Scientist: The surface this nanobody covers is a mostly helical face, with bordering loops, on an HMA domain-containing protein from Mycoplasmatota.

The target sequence is MDMEKHMSIKGITCAGCLNRIDQGLKALGVFKFDYDFVNHDALIFYDDEDTSIDEIIKTINDMGYEANSI

The starting nanobody is QVQLVESGGGLVQAGGSLRLSCAASESISNFLFMGWFRQAPGPEREFVATILIISGSPYYRNSVKGRFTISRDNAKNTVYLQMNNMKPEDTAVYYCAALPDSDYSSSDDYWYWGQGTQVTVSS

Predicted starting complex, target first:
């Protein structure tokens, strides 16, 4: 089932950081990532057959950013 | 131009085990992710397991958690997939894949892919 979830992400300082996160999240079956620079939050679109919100948060944190559920 | 060579595929009975290997033509320390995707007839390739190279943290498709284990040997530039308690639904061509770690100045997909290895689980 396709899922849409909110999260906060800190540590994003440039467009390259967003592209790095976007490409890394495709490794987990995330098919869309929309980040809001004003509010420092994101919409994450994924298939729950491939991954979970907990795995996505873990991945972003392991990549050196700080992600939390909203 | 990175080359990825898979090995270890074959025929196994349900409940059995196989171990896949993927050797890279260069140091895997240059990758952000490396791992395995699979394709059964009809559907697109699906995520199976990947490893974040900098941390060594593994990630698994939910249906394989507890049954499959991804690991690596940096000295051999090789990633392994140990597949235990295999089921007929695991039947697919398994592809090794690697994502280089770059600044990604565009949104292009930069994944490298192996040629694939057939895994067949008989009931």
């Amino acid at each position: 089932m396709d899922m849409e979830k909110h999260m906060s992400i800190k540590g994003i300082t440039c467009a390259g950081c967003l592209n790095r996160i976007d490409q890394g999240l495709k490794a987990l079956g995330v098919f869309k990532f929309d980040y809001d620079f004003v509010n420092h939050d994101a919409l994450i679109f994924y298939d729950d057959e491939d991954t979970s919100i907990d795995e996505i948060i873990k991945t972003i944190n392991d990549m050196g950013y700080e992600a939390n559920s909203i | 131009q990175v080359q990825l060579v898979e090995s270890g595929g074959g025929l196994v009975q349900a409940g059995g085990s196989l171990r896949l290997s993927c050797a890279a033509s260069e140091s895997i320390s240059n990758f952000l992710f490396m791992g395995w995707f699979r394709q059964a007839p009809g559907p697109e390739r699906e995520f199976v397991a990947t490893i974040l190279i900098i941390s060594g943290s593994p990630y698994y498709r939910n249906s394989v958690k507890g049954r499959f284990t991804i690991s690596r040997d940096n000295a051999k530039n090789t990633v392994y997939l140990q597949m235990n308690n295999m089921k007929p639904e695991d039947t697919a061509v398994y592809y090794c894949a690697a994502l280089p770690d770059s600044d990604y100045s565009s949104s292009d997909d930069y994944w490298y892919w192996g040629q694939g290895t057939q895994v067949t689980v008989s009931s």

Colleague: Numbering is sequential along each chain, with no antibody scheme. All structures and binding effects here are model predictions, and experiments might show something different.

Scientist: The first step is S55N, in the binder's CDR2. What happens?

Colleague: It ranks higher and becomes the working design. Ser55 only grazes the target's Asp62, whereas the longer Asn reaches it with a hydrogen bond. That seems to outweigh losing the binder's Ser57 bond to Asp62 and its Leu52 contact with target Met63.

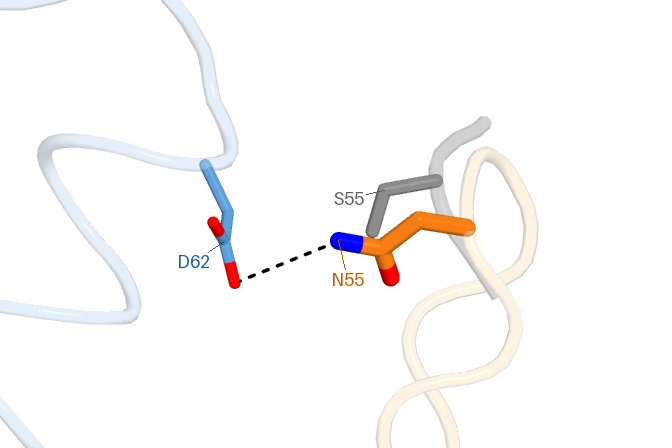
S55N beside target Asp62, with the old side chain gray, the new one orange and target residues blue. Here and below, any dashes link polar atoms that lie close in one sampled model; the text follows the consensus of the predictions, so the two can differ.

Scientist: What about T50G, also in CDR2?

Colleague: A large predicted loss, so Thr50 stays. It rests against the target's Ala27 and hydrogen-bonds to its backbone. Glycine has no side chain for either job, which may be why the variant cannot be placed reliably.

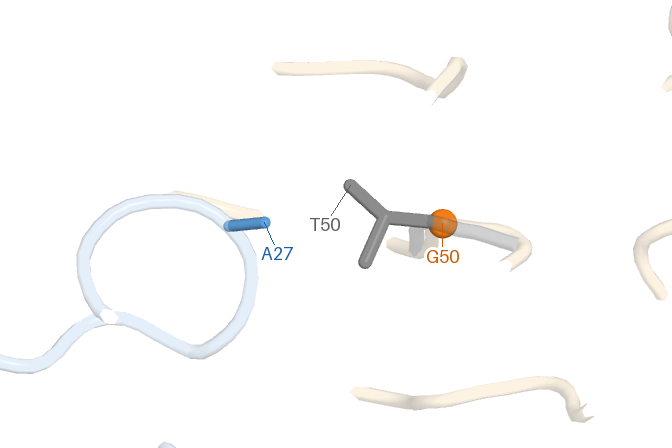
T50G overlaid on the earlier pose, with target Ala27.

Scientist: And S57D, in the same loop?

Colleague: That is predicted to be advantageous and is carried forward. Serine's hydrogen bond to target Lys58 becomes a salt bridge, and the binder's Tyr59 also bonds to that lysine. The attraction apparently outweighs having the target's negative Asp62 nearby.

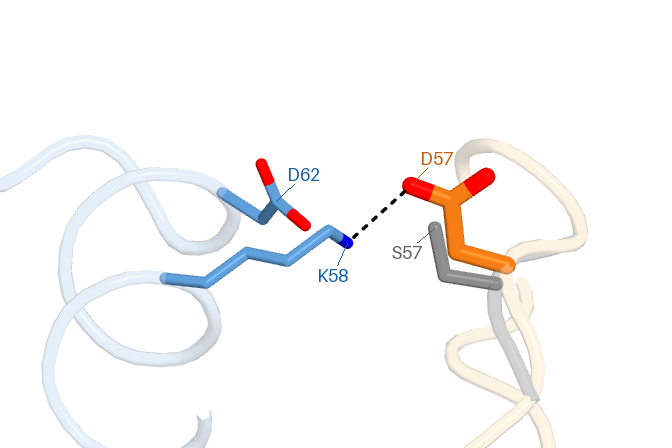
S57D with target Lys58 and Asp62.

Scientist: How does L32D+Y59N+W111N fare, spanning all three CDRs?

Colleague: It ranks far worse and is dropped. On the target, Leu32 contacts Arg20, Tyr59 covers Leu28 and Thr59, and Trp111 covers Lys26 and Ala27. Smaller polar residues probably give up that packing, but there is no dependable pose, and the blame cannot be divided.

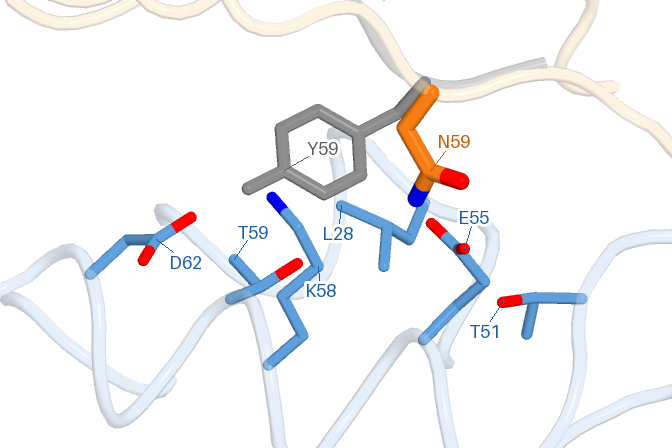
Y59N overlaid on the earlier pose, near target Leu28, Lys58, Thr59 and Asp62.

Scientist: What does D101A do in CDR3?

Colleague: It underperforms heavily in silico, so Asp101 remains. The salt bridge to target Arg20 gives way to a backbone hydrogen bond, and the binder's Tyr104 loses its packing against target Gly16, Asn19 and Arg20. The charge pair may help position the loop.

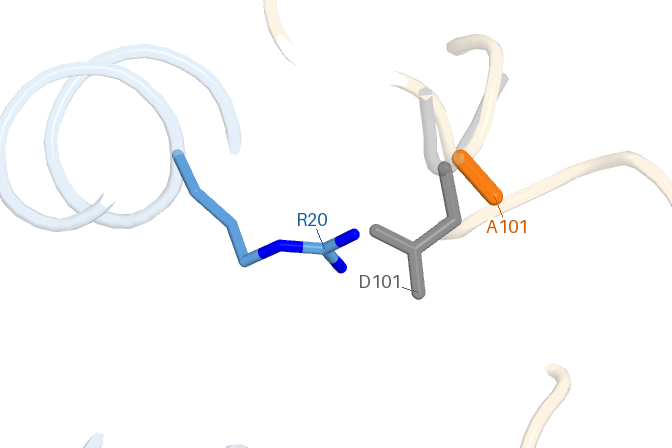
D101A with target Arg20.

Scientist: Suppose CDR3 takes D103H+Y104S+D109N.

Colleague: The trio ranks better and joins the working design. Asp103 has no lasting contact, but histidine lies against the target's Cys14 and Arg20 and forms a backbone hydrogen bond with Gly16. Ser104 surrenders most of tyrosine's contacts, while position 109 has no stable partner before or after. His103 is a plausible contributor, though this step doesn't isolate it.

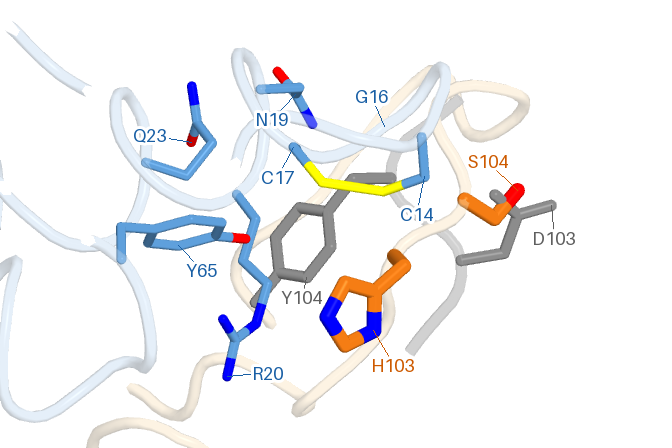
D103H and Y104S near target Cys14, Gly16, Asn19, Arg20 and Gln23.

Scientist: Further along CDR3, what about Y110L?

Colleague: It is predicted to be tolerated, ranking about level, and is not adopted. Tyrosine leans on target Gln23 and leucine makes no sustained contact, suggesting that this packing adds little.

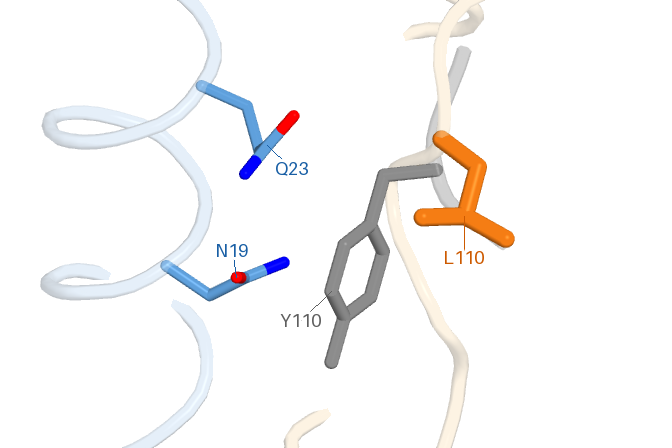
Y110L with target Asn19 and Gln23.

Scientist: With His103 now present, what does D101A do?

Colleague: It ranks far lower, so Asp101 stays. A backbone hydrogen bond again replaces the salt bridge to target Arg20, and this time the binder's Leu32 also loses touch with that arginine. The remodelled loop still appears to need the charge pair.

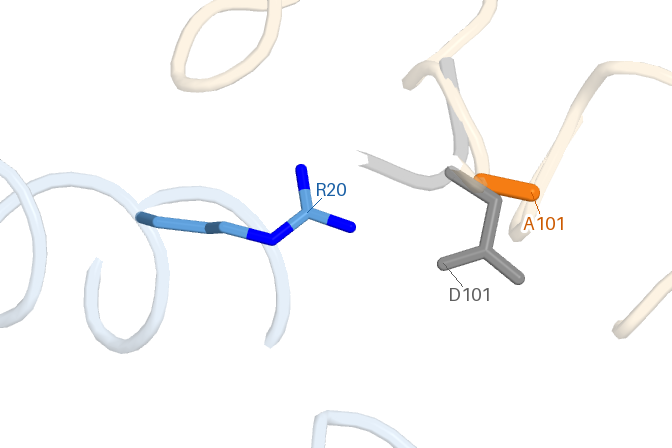
D101A with target Arg20, the earlier binder overlaid on the new pose.

Scientist: And Y110R?

Colleague: A predicted gain, and it is kept. Arginine only brushes target Gln23, so its own contacts don't explain the result. The effect may be indirect: the binder's His103 gains a hydrogen bond to target Arg20, Phe33 meets target Thr59, and Asn62 bonds to the backbone of target Asp48.

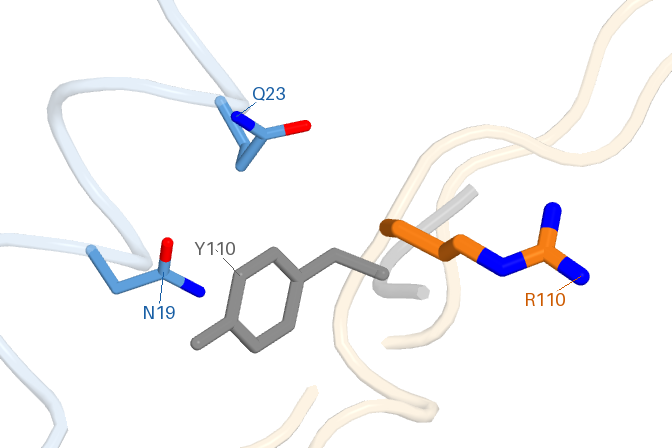
Y110R with target Asn19 and Gln23.

Scientist: Back in CDR2, how does L52Y compare?

Colleague: It comes out roughly even in silico, and Leu52 is retained. Tyrosine keeps leucine's contact with target Asp62, adds a hydrogen bond to its backbone and reaches target Met63. However, the binder's Asn55 loses its bond to Asp62 and Leu32 leaves Met63, so the changes may cancel.

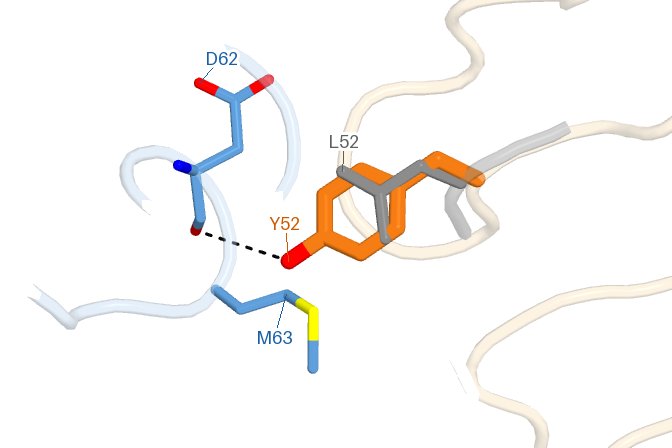
L52Y with target Asp62 and Met63.

Scientist: What comes of D57P?

Colleague: It is predicted to be damaging and is set aside. Proline cannot form aspartate's salt bridge with target Lys58, and the binder's Asn55 loses its bond to target Asp62. The rigid ring may also reshape CDR2. New contacts from the binder's Tyr59 apparently don't compensate.

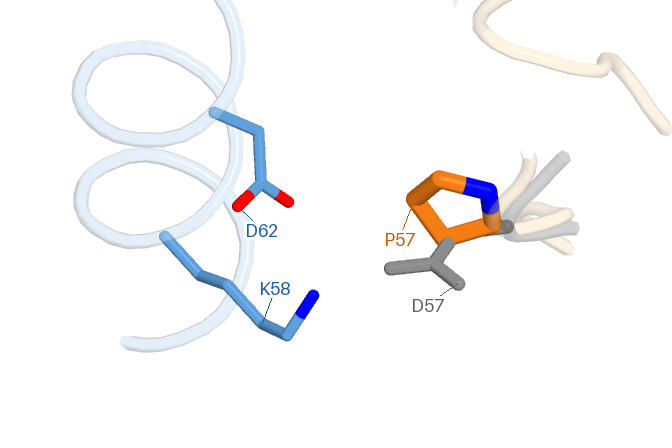
D57P with target Lys58 and Asp62.

Scientist: How about T50R+I54F+D57T, all in CDR2?

Colleague: That ranks far worse and is not kept. Arginine may crowd the spot where Thr50 meets target Ala27, threonine lacks the charge to pair with target Lys58, and phenylalanine enlarges a residue with only marginal contact. With no trustworthy pose and three substitutions together, these remain possibilities.

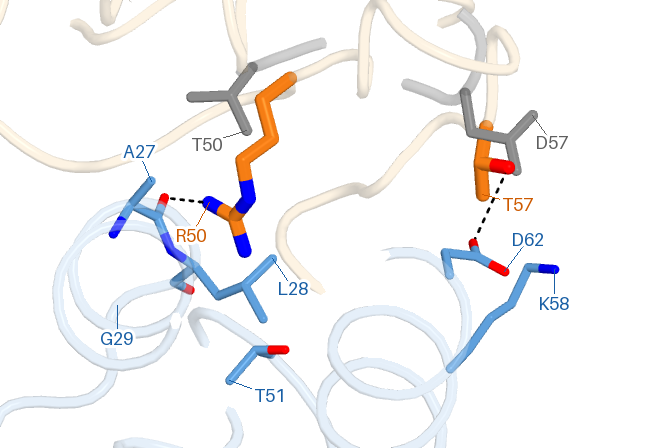
T50R and D57T near target Ala27, Leu28, Lys58 and Asp62.

Scientist: What if CDR3 takes D101G?

Colleague: It ranks lower, and aspartate stays. Glycine hardly reaches target Arg20, and although the binder's Asn109 picks up a hydrogen bond to that arginine, the salt bridge is gone. As with alanine, the missing charge is the likely cause.

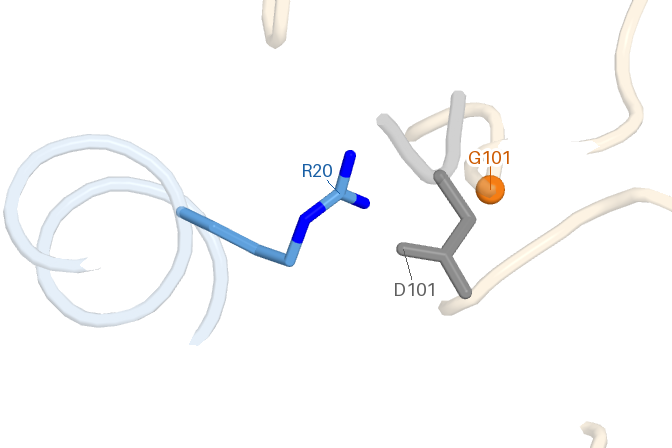
D101G with target Arg20.

Scientist: And L52I+Y59W+L99I, across CDR2 and CDR3?

Colleague: It underperforms by a wide margin in silico and is discarded. On the target, Leu52 touches Asp62, Leu99 touches Gln23, and Tyr59 lies against Leu28 while hydrogen-bonding to Thr59. Altered branching or a larger ring could spoil those fits, but no convincing pose emerges to show which.

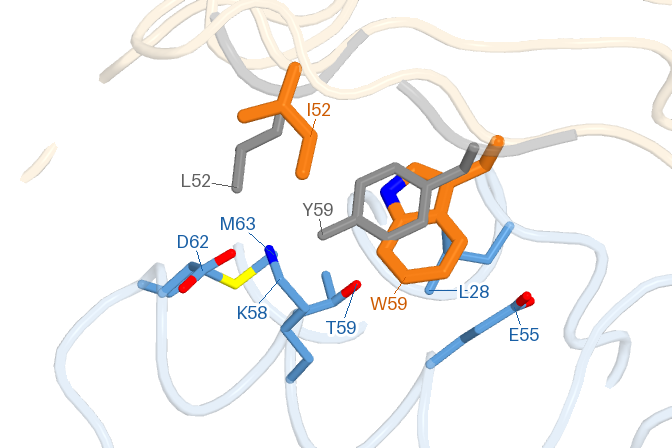
Y59W and L52I near target Leu28, Thr59, Asp62 and Met63.

Scientist: What does N55D+D101N+S105P give in those same loops?

Colleague: A large predicted loss, leaving the working design unchanged. Asp55 gains a salt bridge to target Lys58, but faces target Asp62 with a like charge where asparagine offered a hydrogen bond. Asn101 loses the salt bridge to target Arg20, and Pro105 gives up serine's faint contacts. Neutralizing position 101 fits the earlier losses, though the others may contribute.

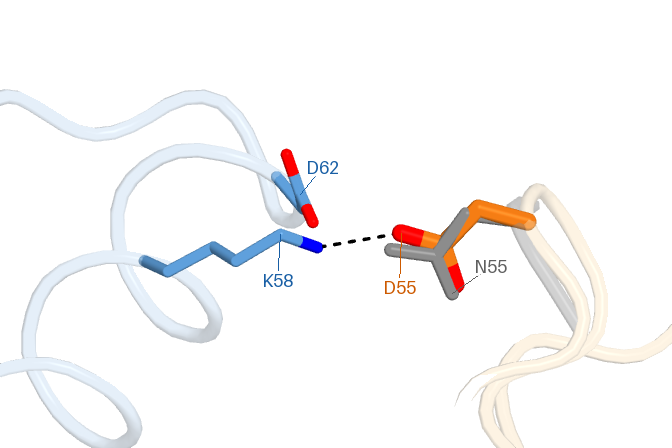
N55D with target Lys58 and Asp62, the earlier binder overlaid on the new pose.

Scientist: How does W111L do, late in CDR3?

Colleague: It ranks far lower, so Trp111 is retained. Leucine still contacts the target's Lys26 and Ala27, but cannot supply tryptophan's hydrogen bond to the backbone of target Gln23. The binder's Thr50 and Tyr59 lose hydrogen bonds too, suggesting that the broad ring helps seat the whole nanobody.

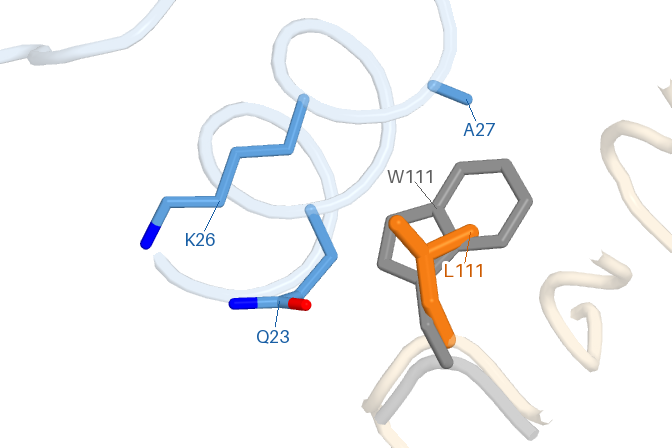
W111L with target Gln23, Lys26 and Ala27.

Scientist: And N55S+D57S+H103D, which restores three starting residues?

Colleague: It is predicted to be very damaging and is rejected. Ser55 loses the hydrogen bond to target Asp62, Ser57 trades the salt bridge with target Lys58 for a hydrogen bond, and Asp103 only skims the target's Cys14 and Gly16. This agrees with the earlier gains without separating their shares.

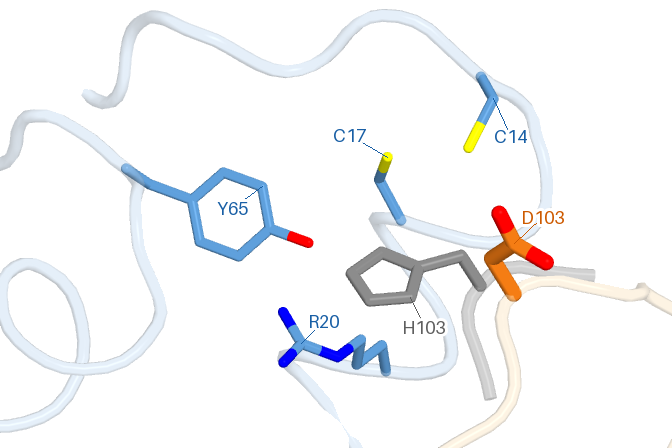
H103D near target Cys14, Cys17, Arg20 and Tyr65.

Scientist: Which design is best overall?

Colleague: The one carrying S55N+S57D+D103H+Y104S+D109N+Y110R. It ranks far higher than the start, and its interface is predicted with confidence.

Its sequence is QVQLVESGGGLVQAGGSLRLSCAASESISNFLFMGWFRQAPGPEREFVATILIINGDPYYRNSVKGRFTISRDNAKNTVYLQMNNMKPEDTAVYYCAALPDSHSSSSDNRWYWGQGTQVTVSS

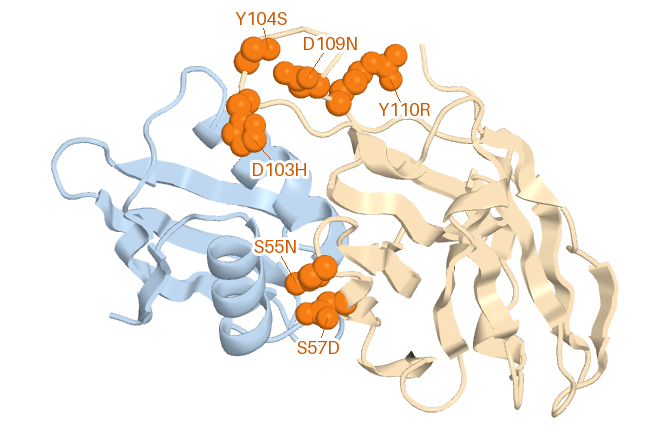
The final complex, with the target pale blue, the binder pale orange and side chains that differ from the start as orange spheres.

Scientist: So what does this target want from a binder?

Colleague: The predictions favor a snugly covered center flanked by charge pairs. The target's Ala27 and Leu28 sit under the binder's Phe33, Phe47, Thr50, Tyr59 and Trp111. Single substitutions support keeping threonine at 50 and tryptophan at 111, each supplying both packing and a hydrogen bond to the target's backbone.

On one flank, target Arg20 favors an acidic residue at binder position 101, with His103 alongside. On the other, target Lys58 favors aspartate at 57, and target Asp62 favors a neutral donor such as asparagine at 55. The framework's Arg61 also pairs with target Asp50, though no step tests that.

Positions 52 and 110 have more latitude, with arginine preferred at 110. The predictions argue against removing the charge at 101, putting proline at 57, or shrinking the side chains at 50 and 111.